User: A tryptophan juts from a helix of my target, a Knr4/Smi1-like domain-containing protein from Bacillota. How does this 76-residue minibinder meet it?

Target: MWQSKLNEIKREKKLYEEEINIGAVEKEISDFEKKVLEEFKCKLPEDYKDVLRIINGIEFNGFILYGIDEEILKDKPNQQINGFLELNHIWHENVEQKKYLFLGESNISWYVYDLKSRKFLELDNPSGEKIGVFKNFNELFTNLLEDALS

Starting binder: GGVTKEDLREAIKSLEARDDTDEAHGIALYILNRYLFKLENGEPPTRSEKSFFLRNLANFKDDPFVRKVIEKLAAQ

Predicted starting complex, target first:
Amino acid sequence: MWQSKLNEIKREKKLYEEEINIGAVEKEISDFEKKVLEEFKCKLPEDYKDVLRIINGIEFNGFILYGIDEEILKDKPNQQINGFLELNHIWHENVEQKKYLFLGESNISWYVYDLKSRKFLELDNPSGEKIGVFKNFNELFTNLLEDALS
Amino acid sequence: GGVTKEDLREAIKSLEARDDTDEAHGIALYILNRYLFKLENGEPPTRSEKSFFLRNLANFKDDPFVRKVIEKLAAQ
Repeated sequence: MWQSKLNEIKREKKLYEEEINIGAVEKEISDFEKKVLEEFKCKLPEDYKDVLRIINGIEFNGFILYGIDEEILKDKPNQQINGFLELNHIWHENVEQKKYLFLGESNISWYVYDLKSRKFLELDNPSGEKIGVFKNFNELFTNLLEDALS
Repeated sequence: GGVTKEDLREAIKSLEARDDTDEAHGIALYILNRYLFKLENGEPPTRSEKSFFLRNLANFKDDPFVRKVIEKLAAQ
């Protein structure tokens, strides 16, 4: 589902001669997963890791999926990456946000993993109210991409 | 020029005076205080921090003190 929408974004970016982030290699994903477990006490969803293998974060029409932080990457590609670890540490400076891991954001929504319920949520930007509930990362990501393409 | 500590202190004061607070208001206050802390330690924001600050201060661009921070940061 999200793959066809990602292909649409790739075609659009190619029309404007914009680059797509490369996918992360297995060692980068393993190192990232270890840090997320150590720093946030959470196992990464398998389907989020599947996306990271193909594209290490995305930014399109103001819609953002976080990716593996640049300092973890072997060759430090010349790419715009919104780093998952760095940004979640910023989010967590507000204790109320510690109940979430943030996966992405846009001008209309925040996209989070609820650590207690183990559900994926779309929260309204700016109110913080829950406006979508998804059972897995693939459904959340598909929704993010649908909104980015609208 | 660049964003100054006084710019940040003015924006913080302006946001603290607001009565109608929501989640984005709390986030904006944490952002401004983090940015102020970094300037106090002589540390510029990282590329990711700059982008994050601009995205999450945008809800308050109607506030002239926050707008000044946004415009100066975007020009860096």

Expert: Every structure and binding effect here is computed, and none is measured. That tryptophan, Trp91, lies against binder Ile27 on helix 2 and Phe52 on helix 3. The target's Leu87, Ile90, Trp110 and Pro126 extend the nonpolar surface, while its Glu86, Glu93 and Glu105 add negative charge.

User: Would changing the binder's serine 48 to valine make binding worse or better?

Expert: Far better, by prediction, so this mutant becomes the parent sequence for further changes. Ser48, on helix 3, only grazes the target, whereas valine rests against target Glu86 and Leu87, probably burying more nonpolar surface. Binder Glu23 also gains a backbone hydrogen bond to target Pro126.

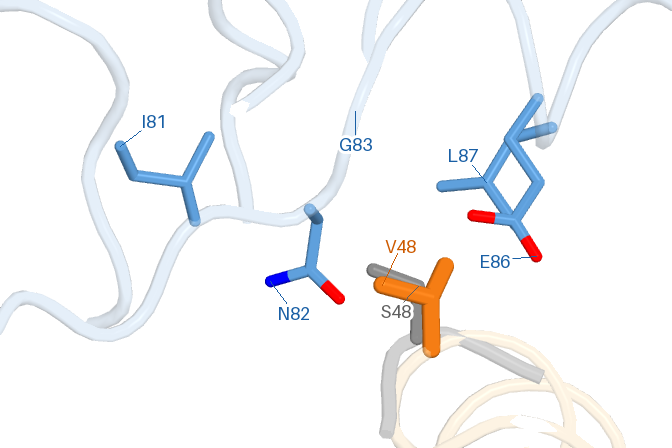
Serine 48 to valine, with the old side chain gray, the new one orange, and target Ile81, Asn82, Gly83, Glu86 and Leu87 blue. Each close-up shows one of several predicted models, with close polar atoms joined by dashes; only those that persist from model to model count as bonds in the text.

User: Is the binder worse than the parent sequence after arginine 34 to tyrosine?

Expert: Yes, it is predicted to bind far worse. Both side chains reach target Ile90 and Glu93 from helix 2, but uncharged tyrosine cannot keep the salt bridge to Glu93, a likely cause. Binder Asp22 and Glu23 also lose contacts. Arg34 stays.

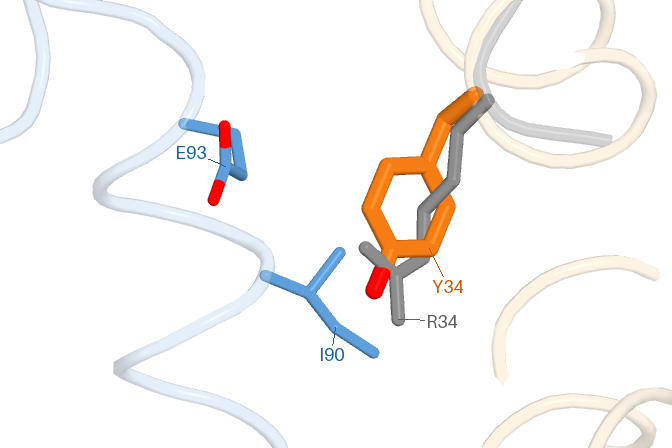
Arginine 34 to tyrosine, beside target Ile90 and Glu93.

User: If we swap valine 48 to lysine, does the binder hold on any differently?

Expert: Yes, its predicted hold weakens, so valine stays. Lysine still touches target Glu86 and hydrogen-bonds to the Ile81 backbone, but gives up Leu87, while binder Arg55 loses its hydrogen bond to target Asn82. Together with serine, this suggests that position 48 prefers nonpolar contact.

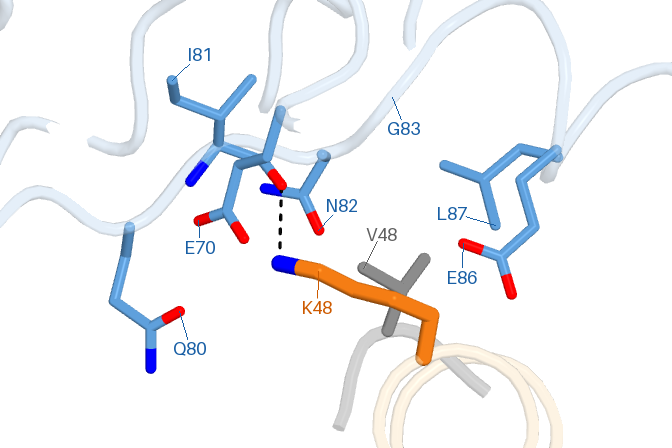
Valine 48 to lysine, near target Ile81, Asn82, Glu86 and Leu87.

User: Does a mutant with alanine 24 to arginine, isoleucine 27 to tyrosine, phenylalanine 52 to histidine and arginine 55 to lysine lose affinity?

Expert: Yes, predicted affinity falls sharply, and the parent sequence stands. In the parent, Ala24 meets target Pro126, Ile27 meets Trp91 and Trp110, Phe52 covers Leu87, Ile90 and Trp91, and Arg55 pairs with Glu105. Adding polarity over the nonpolar patch may be costly, but the mutant cannot be placed reliably, and no single change can be blamed.

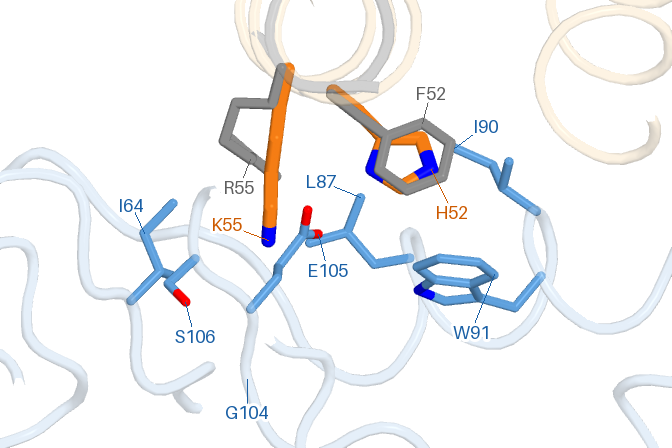
Phenylalanine 52 to histidine and arginine 55 to lysine, overlaid on the parent's pose near target Ile64, Leu87, Trp91 and Glu105.

User: Would glutamate 23 to tyrosine, glutamate 49 to tyrosine, serine 51 to glutamine and arginine 55 to asparagine together make binding worse or better?

Expert: Far worse in the prediction, so none is kept. Tyr23 adds contact with target Asn94, Tyr49 replaces a repulsion from Glu86 with a hydrogen bond, and Gln51 reaches Ile64. However, Asn55 lacks the salt bridge to target Glu105, the binder shifts, and its Ala24 loses a backbone hydrogen bond to target Pro126. The new contacts may not make up for the displacement.

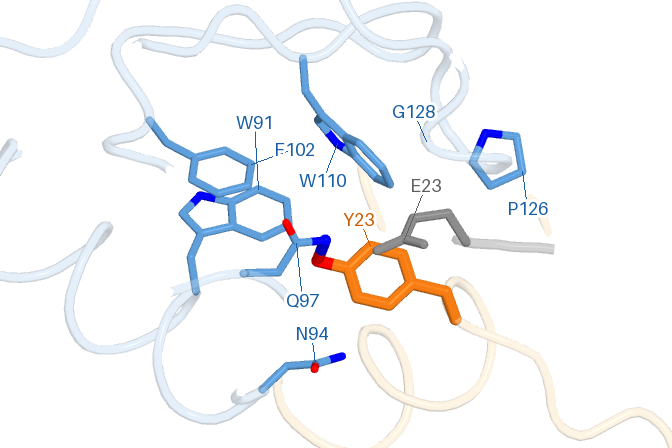
Glutamate 23 to tyrosine, near target Asn94, Gln97 and Trp110.

User: Is the binder worse after glutamate 23 to methionine?

Expert: No, it is predicted to bind better, and Met23 joins the parent sequence. This helix 2 position gives up a hydrogen bond to target Gln97, keeps Trp110 and Gly128, and gains Phe102, Leu123 and a backbone hydrogen bond to Ser127. A flexible, uncharged chain seems to suit this largely hydrophobic pocket.

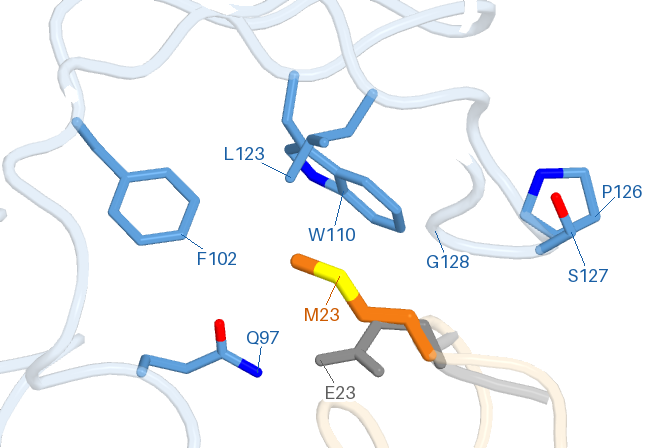
Glutamate 23 to methionine, among target Phe102, Trp110, Leu123 and Ser127.

User: With aspartate 22 to serine, does the binder hold on differently?

Expert: Not really; the modelled hold is about the same, and Asp22 stays. This loop residue leans on target Pro126 and Ser127, which serine only brushes, so that contact appears to add little.

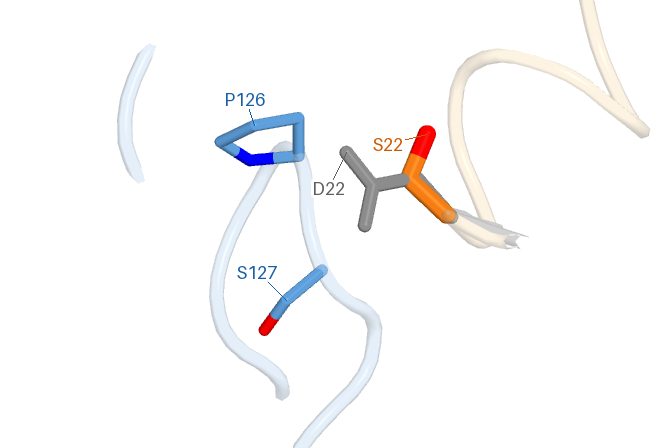
Aspartate 22 to serine, beside target Pro126 and Ser127.

User: Does the isoleucine 27 to leucine mutant lose affinity?

Expert: No, it gains predicted affinity and becomes the parent sequence. Leucine keeps target Trp91 and lets go of Trp110, while binder Met23 now reaches Trp91 and binder Phe52 regains target Glu105. Moving the side chain's branch away from the backbone may help its neighbours settle.

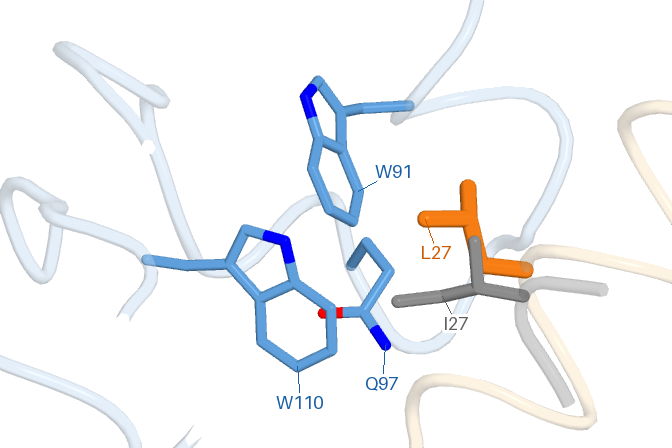
Isoleucine 27 to leucine, near target Trp91, Gln97 and Trp110.

User: Would aspartate 22 to tyrosine make binding worse or better?

Expert: Neither, by prediction, so Asp22 remains. Tyrosine lies against the same target residues, Pro126 and Ser127. With small, acidic and aromatic side chains faring alike, this position looks tolerant.

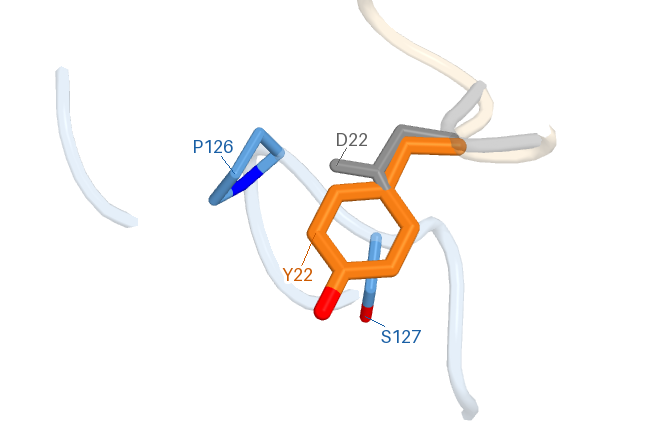
Aspartate 22 to tyrosine, beside target Pro126 and Ser127.

User: Is the binder worse than the parent sequence after arginine 55 to asparagine alone?

Expert: No, it is expected to bind about the same, and Arg55 stays. Arginine contacts target Ile64, hydrogen-bonds to Asn82 and forms a salt bridge with Glu105, while asparagine hardly reaches the surface. The contacts do not explain why losing all this costs so little.

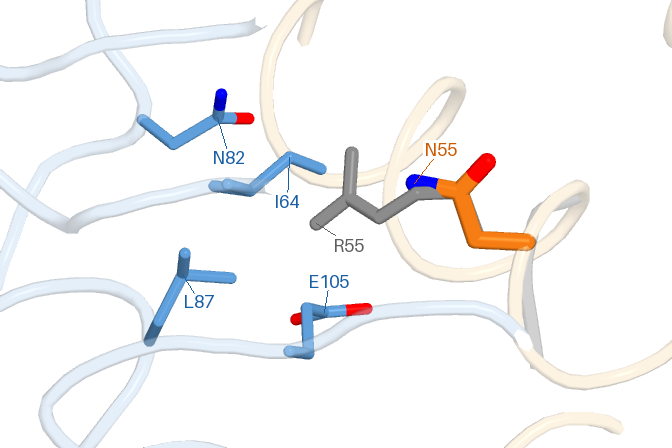
Arginine 55 to asparagine, near target Ile64, Asn82 and Glu105.

User: If we swap asparagine 59 to glutamate, is the hold any different?

Expert: Not really, in the prediction. This helix 3 residue trades a hydrogen bond to target Asn125 for contact with Pro126, perhaps an even exchange. Asn59 is retained.

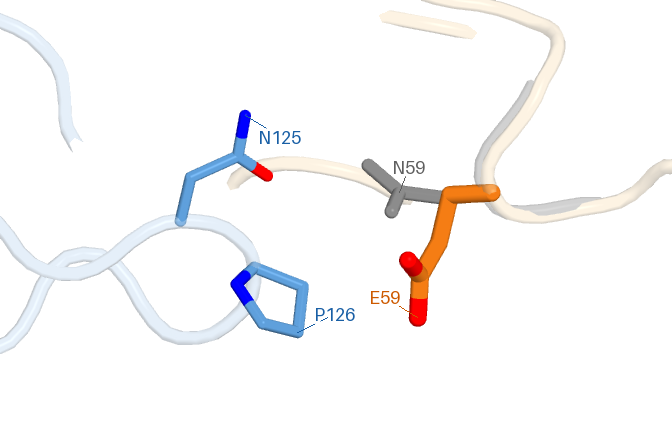
Asparagine 59 to glutamate, beside target Asn125 and Pro126.

User: Is affinity lost with leucine 27 to tryptophan, arginine 47 to leucine, glutamate 49 to arginine and asparagine 56 to phenylalanine?

Expert: Yes, the computed loss is large, and none carries forward. Arg49 gains a salt bridge to target Glu86, but Leu47 drops the polar links to target Glu70 and Gln80, and Phe56 drops those to Glu105 and Trp110. Both new rings press against target Trp91, and binder Met23 loses target Leu123. Crowding is plausible, though the four effects cannot be separated.

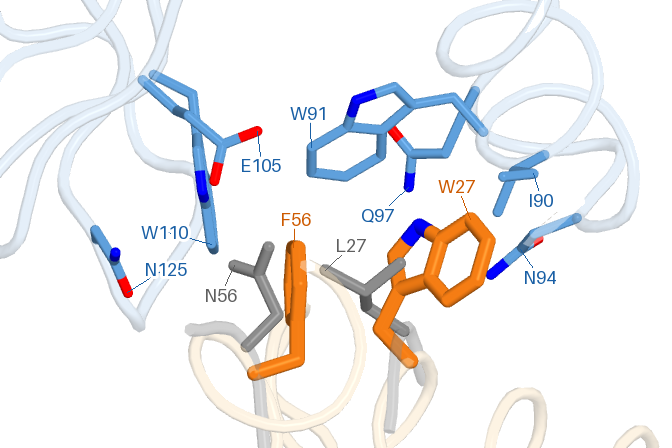
Leucine 27 to tryptophan and asparagine 56 to phenylalanine, around target Ile90, Trp91 and Trp110.

User: Would leucine 27 to methionine make binding worse or better?

Expert: Neither, as modelled, so the parent sequence is unchanged. Methionine keeps target Trp91 and adds Ile90, apparently serving as well as the similarly sized leucine.

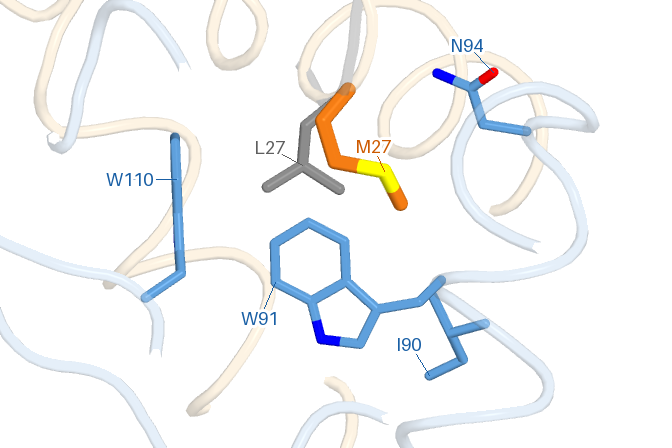
Leucine 27 to methionine, near target Ile90 and Trp91.

User: Is the binder worse after alanine 24 to valine?

Expert: Yes, predicted binding is far worse, and Ala24 stays. Early in helix 2, alanine fits against target Trp110 and Pro126, with a backbone hydrogen bond to the proline. Valine still touches Pro126 but loses both that bond and Trp110, and binder Asp22 and Met23 lose contacts too. Its extra bulk probably pushes the target loop away.

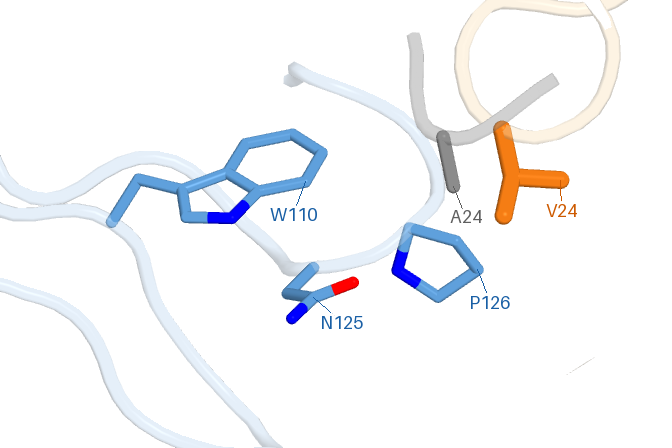
Alanine 24 to valine, near target Trp110, Asn125 and Pro126.

User: Does swapping serine 51 to threonine alter the hold?

Expert: Not really; the predicted hold is much as before, and Ser51 remains. Both residues merely skim target Asn82 from helix 3, so the added methyl group seems to find little to touch.

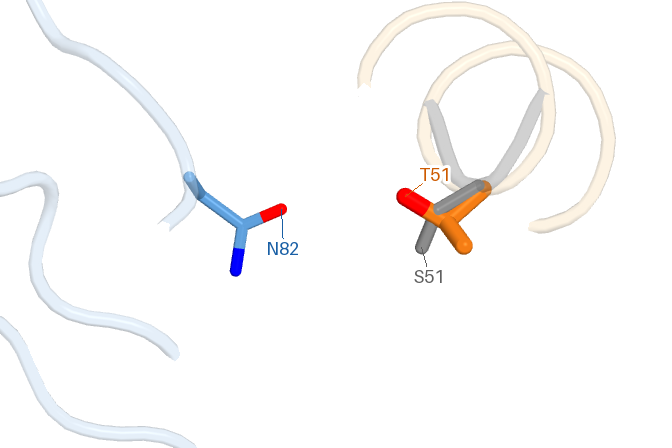
Serine 51 to threonine, beside target Asn82.

User: Does a mutant with leucine 27 to methionine, tyrosine 30 to valine, arginine 47 to lysine and asparagine 56 to leucine lose affinity?

Expert: No, predicted affinity rises, and all four enter the parent sequence. Met27 adds target Ile90, and Val30 keeps tyrosine's contacts with target Glu93 and Asn94. On helix 3, Lys47 loses the salt bridge to target Glu70 and the hydrogen bond to Gln80, while Leu56 loses hydrogen bonds to target Glu105 and Trp110. These contacts do not explain the gain. Met27 alone is neutral, and the others are not tested singly.

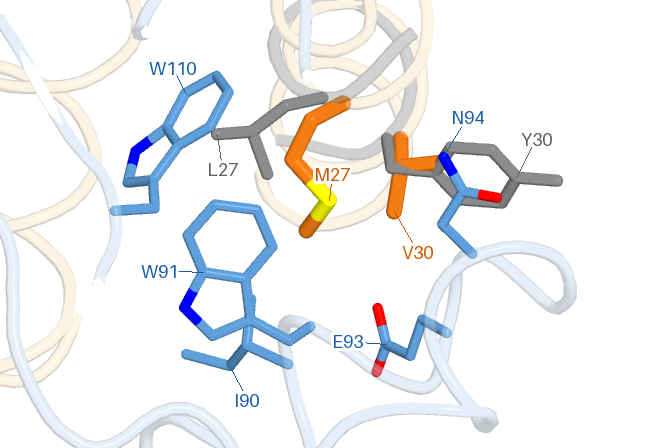
Tyrosine 30 to valine and leucine 27 to methionine, near target Ile90, Trp91, Glu93 and Asn94.

User: Would alanine 24 to glycine make binding worse or better?

Expert: Neither, by prediction, so Ala24 is kept. Glycine lacks alanine's side-chain contacts with target Trp110 and Pro126 but preserves the backbone hydrogen bond. Set beside valine, this suggests that close backbone approach matters more than the methyl group.

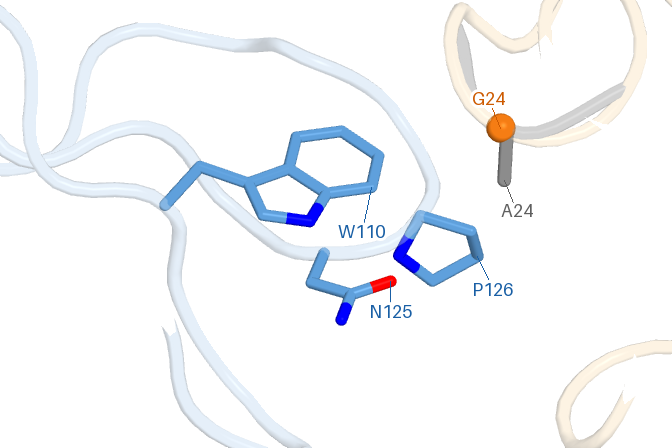
Alanine 24 to glycine, near target Trp110, Asn125 and Pro126.

User: Which design is best overall?

Expert: The one carrying Met23, Met27, Val30, Lys47, Val48 and Leu56. It has a confidently modelled interface and is predicted to bind far better than the start.

Final binder: GGVTKEDLREAIKSLEARDDTDMAHGMALVILNRYLFKLENGEPPTKVEKSFFLRLLANFKDDPFVRKVIEKLAAQ

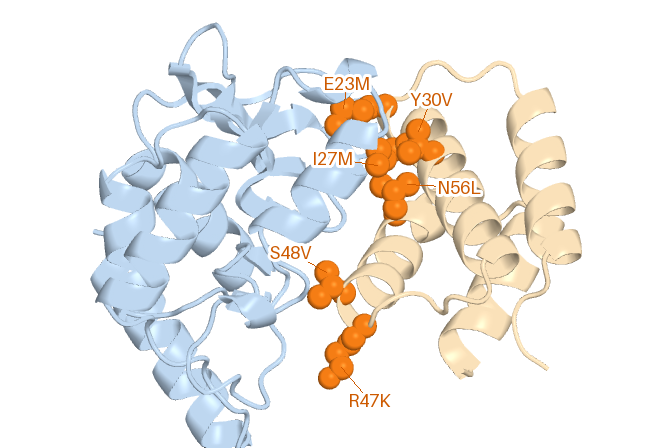
The final complex, with the target pale blue, the binder pale orange and side chains that differ from the start as orange spheres.

User: What does this target want from a binder?

Expert: The predictions favor moderately sized nonpolar side chains: methionine at binder position 23 against target Phe102, Trp110 and Leu123, leucine or methionine at 27 against Trp91, and valine at 48 against Leu87. They also favor alanine or glycine at 24, allowing the backbone bond to target Pro126, and arginine at 34, paired with target Glu93. Binder Phe52 covers target Leu87, Ile90 and Trp91, though it is never changed alone. Binder positions 22, 51, 55 and 59 tolerate the single changes tried.

The predictions argue against valine's bulk at 24, tyrosine at 34, serine or lysine at 48 and, less certainly, several large new side chains around the target's tryptophans.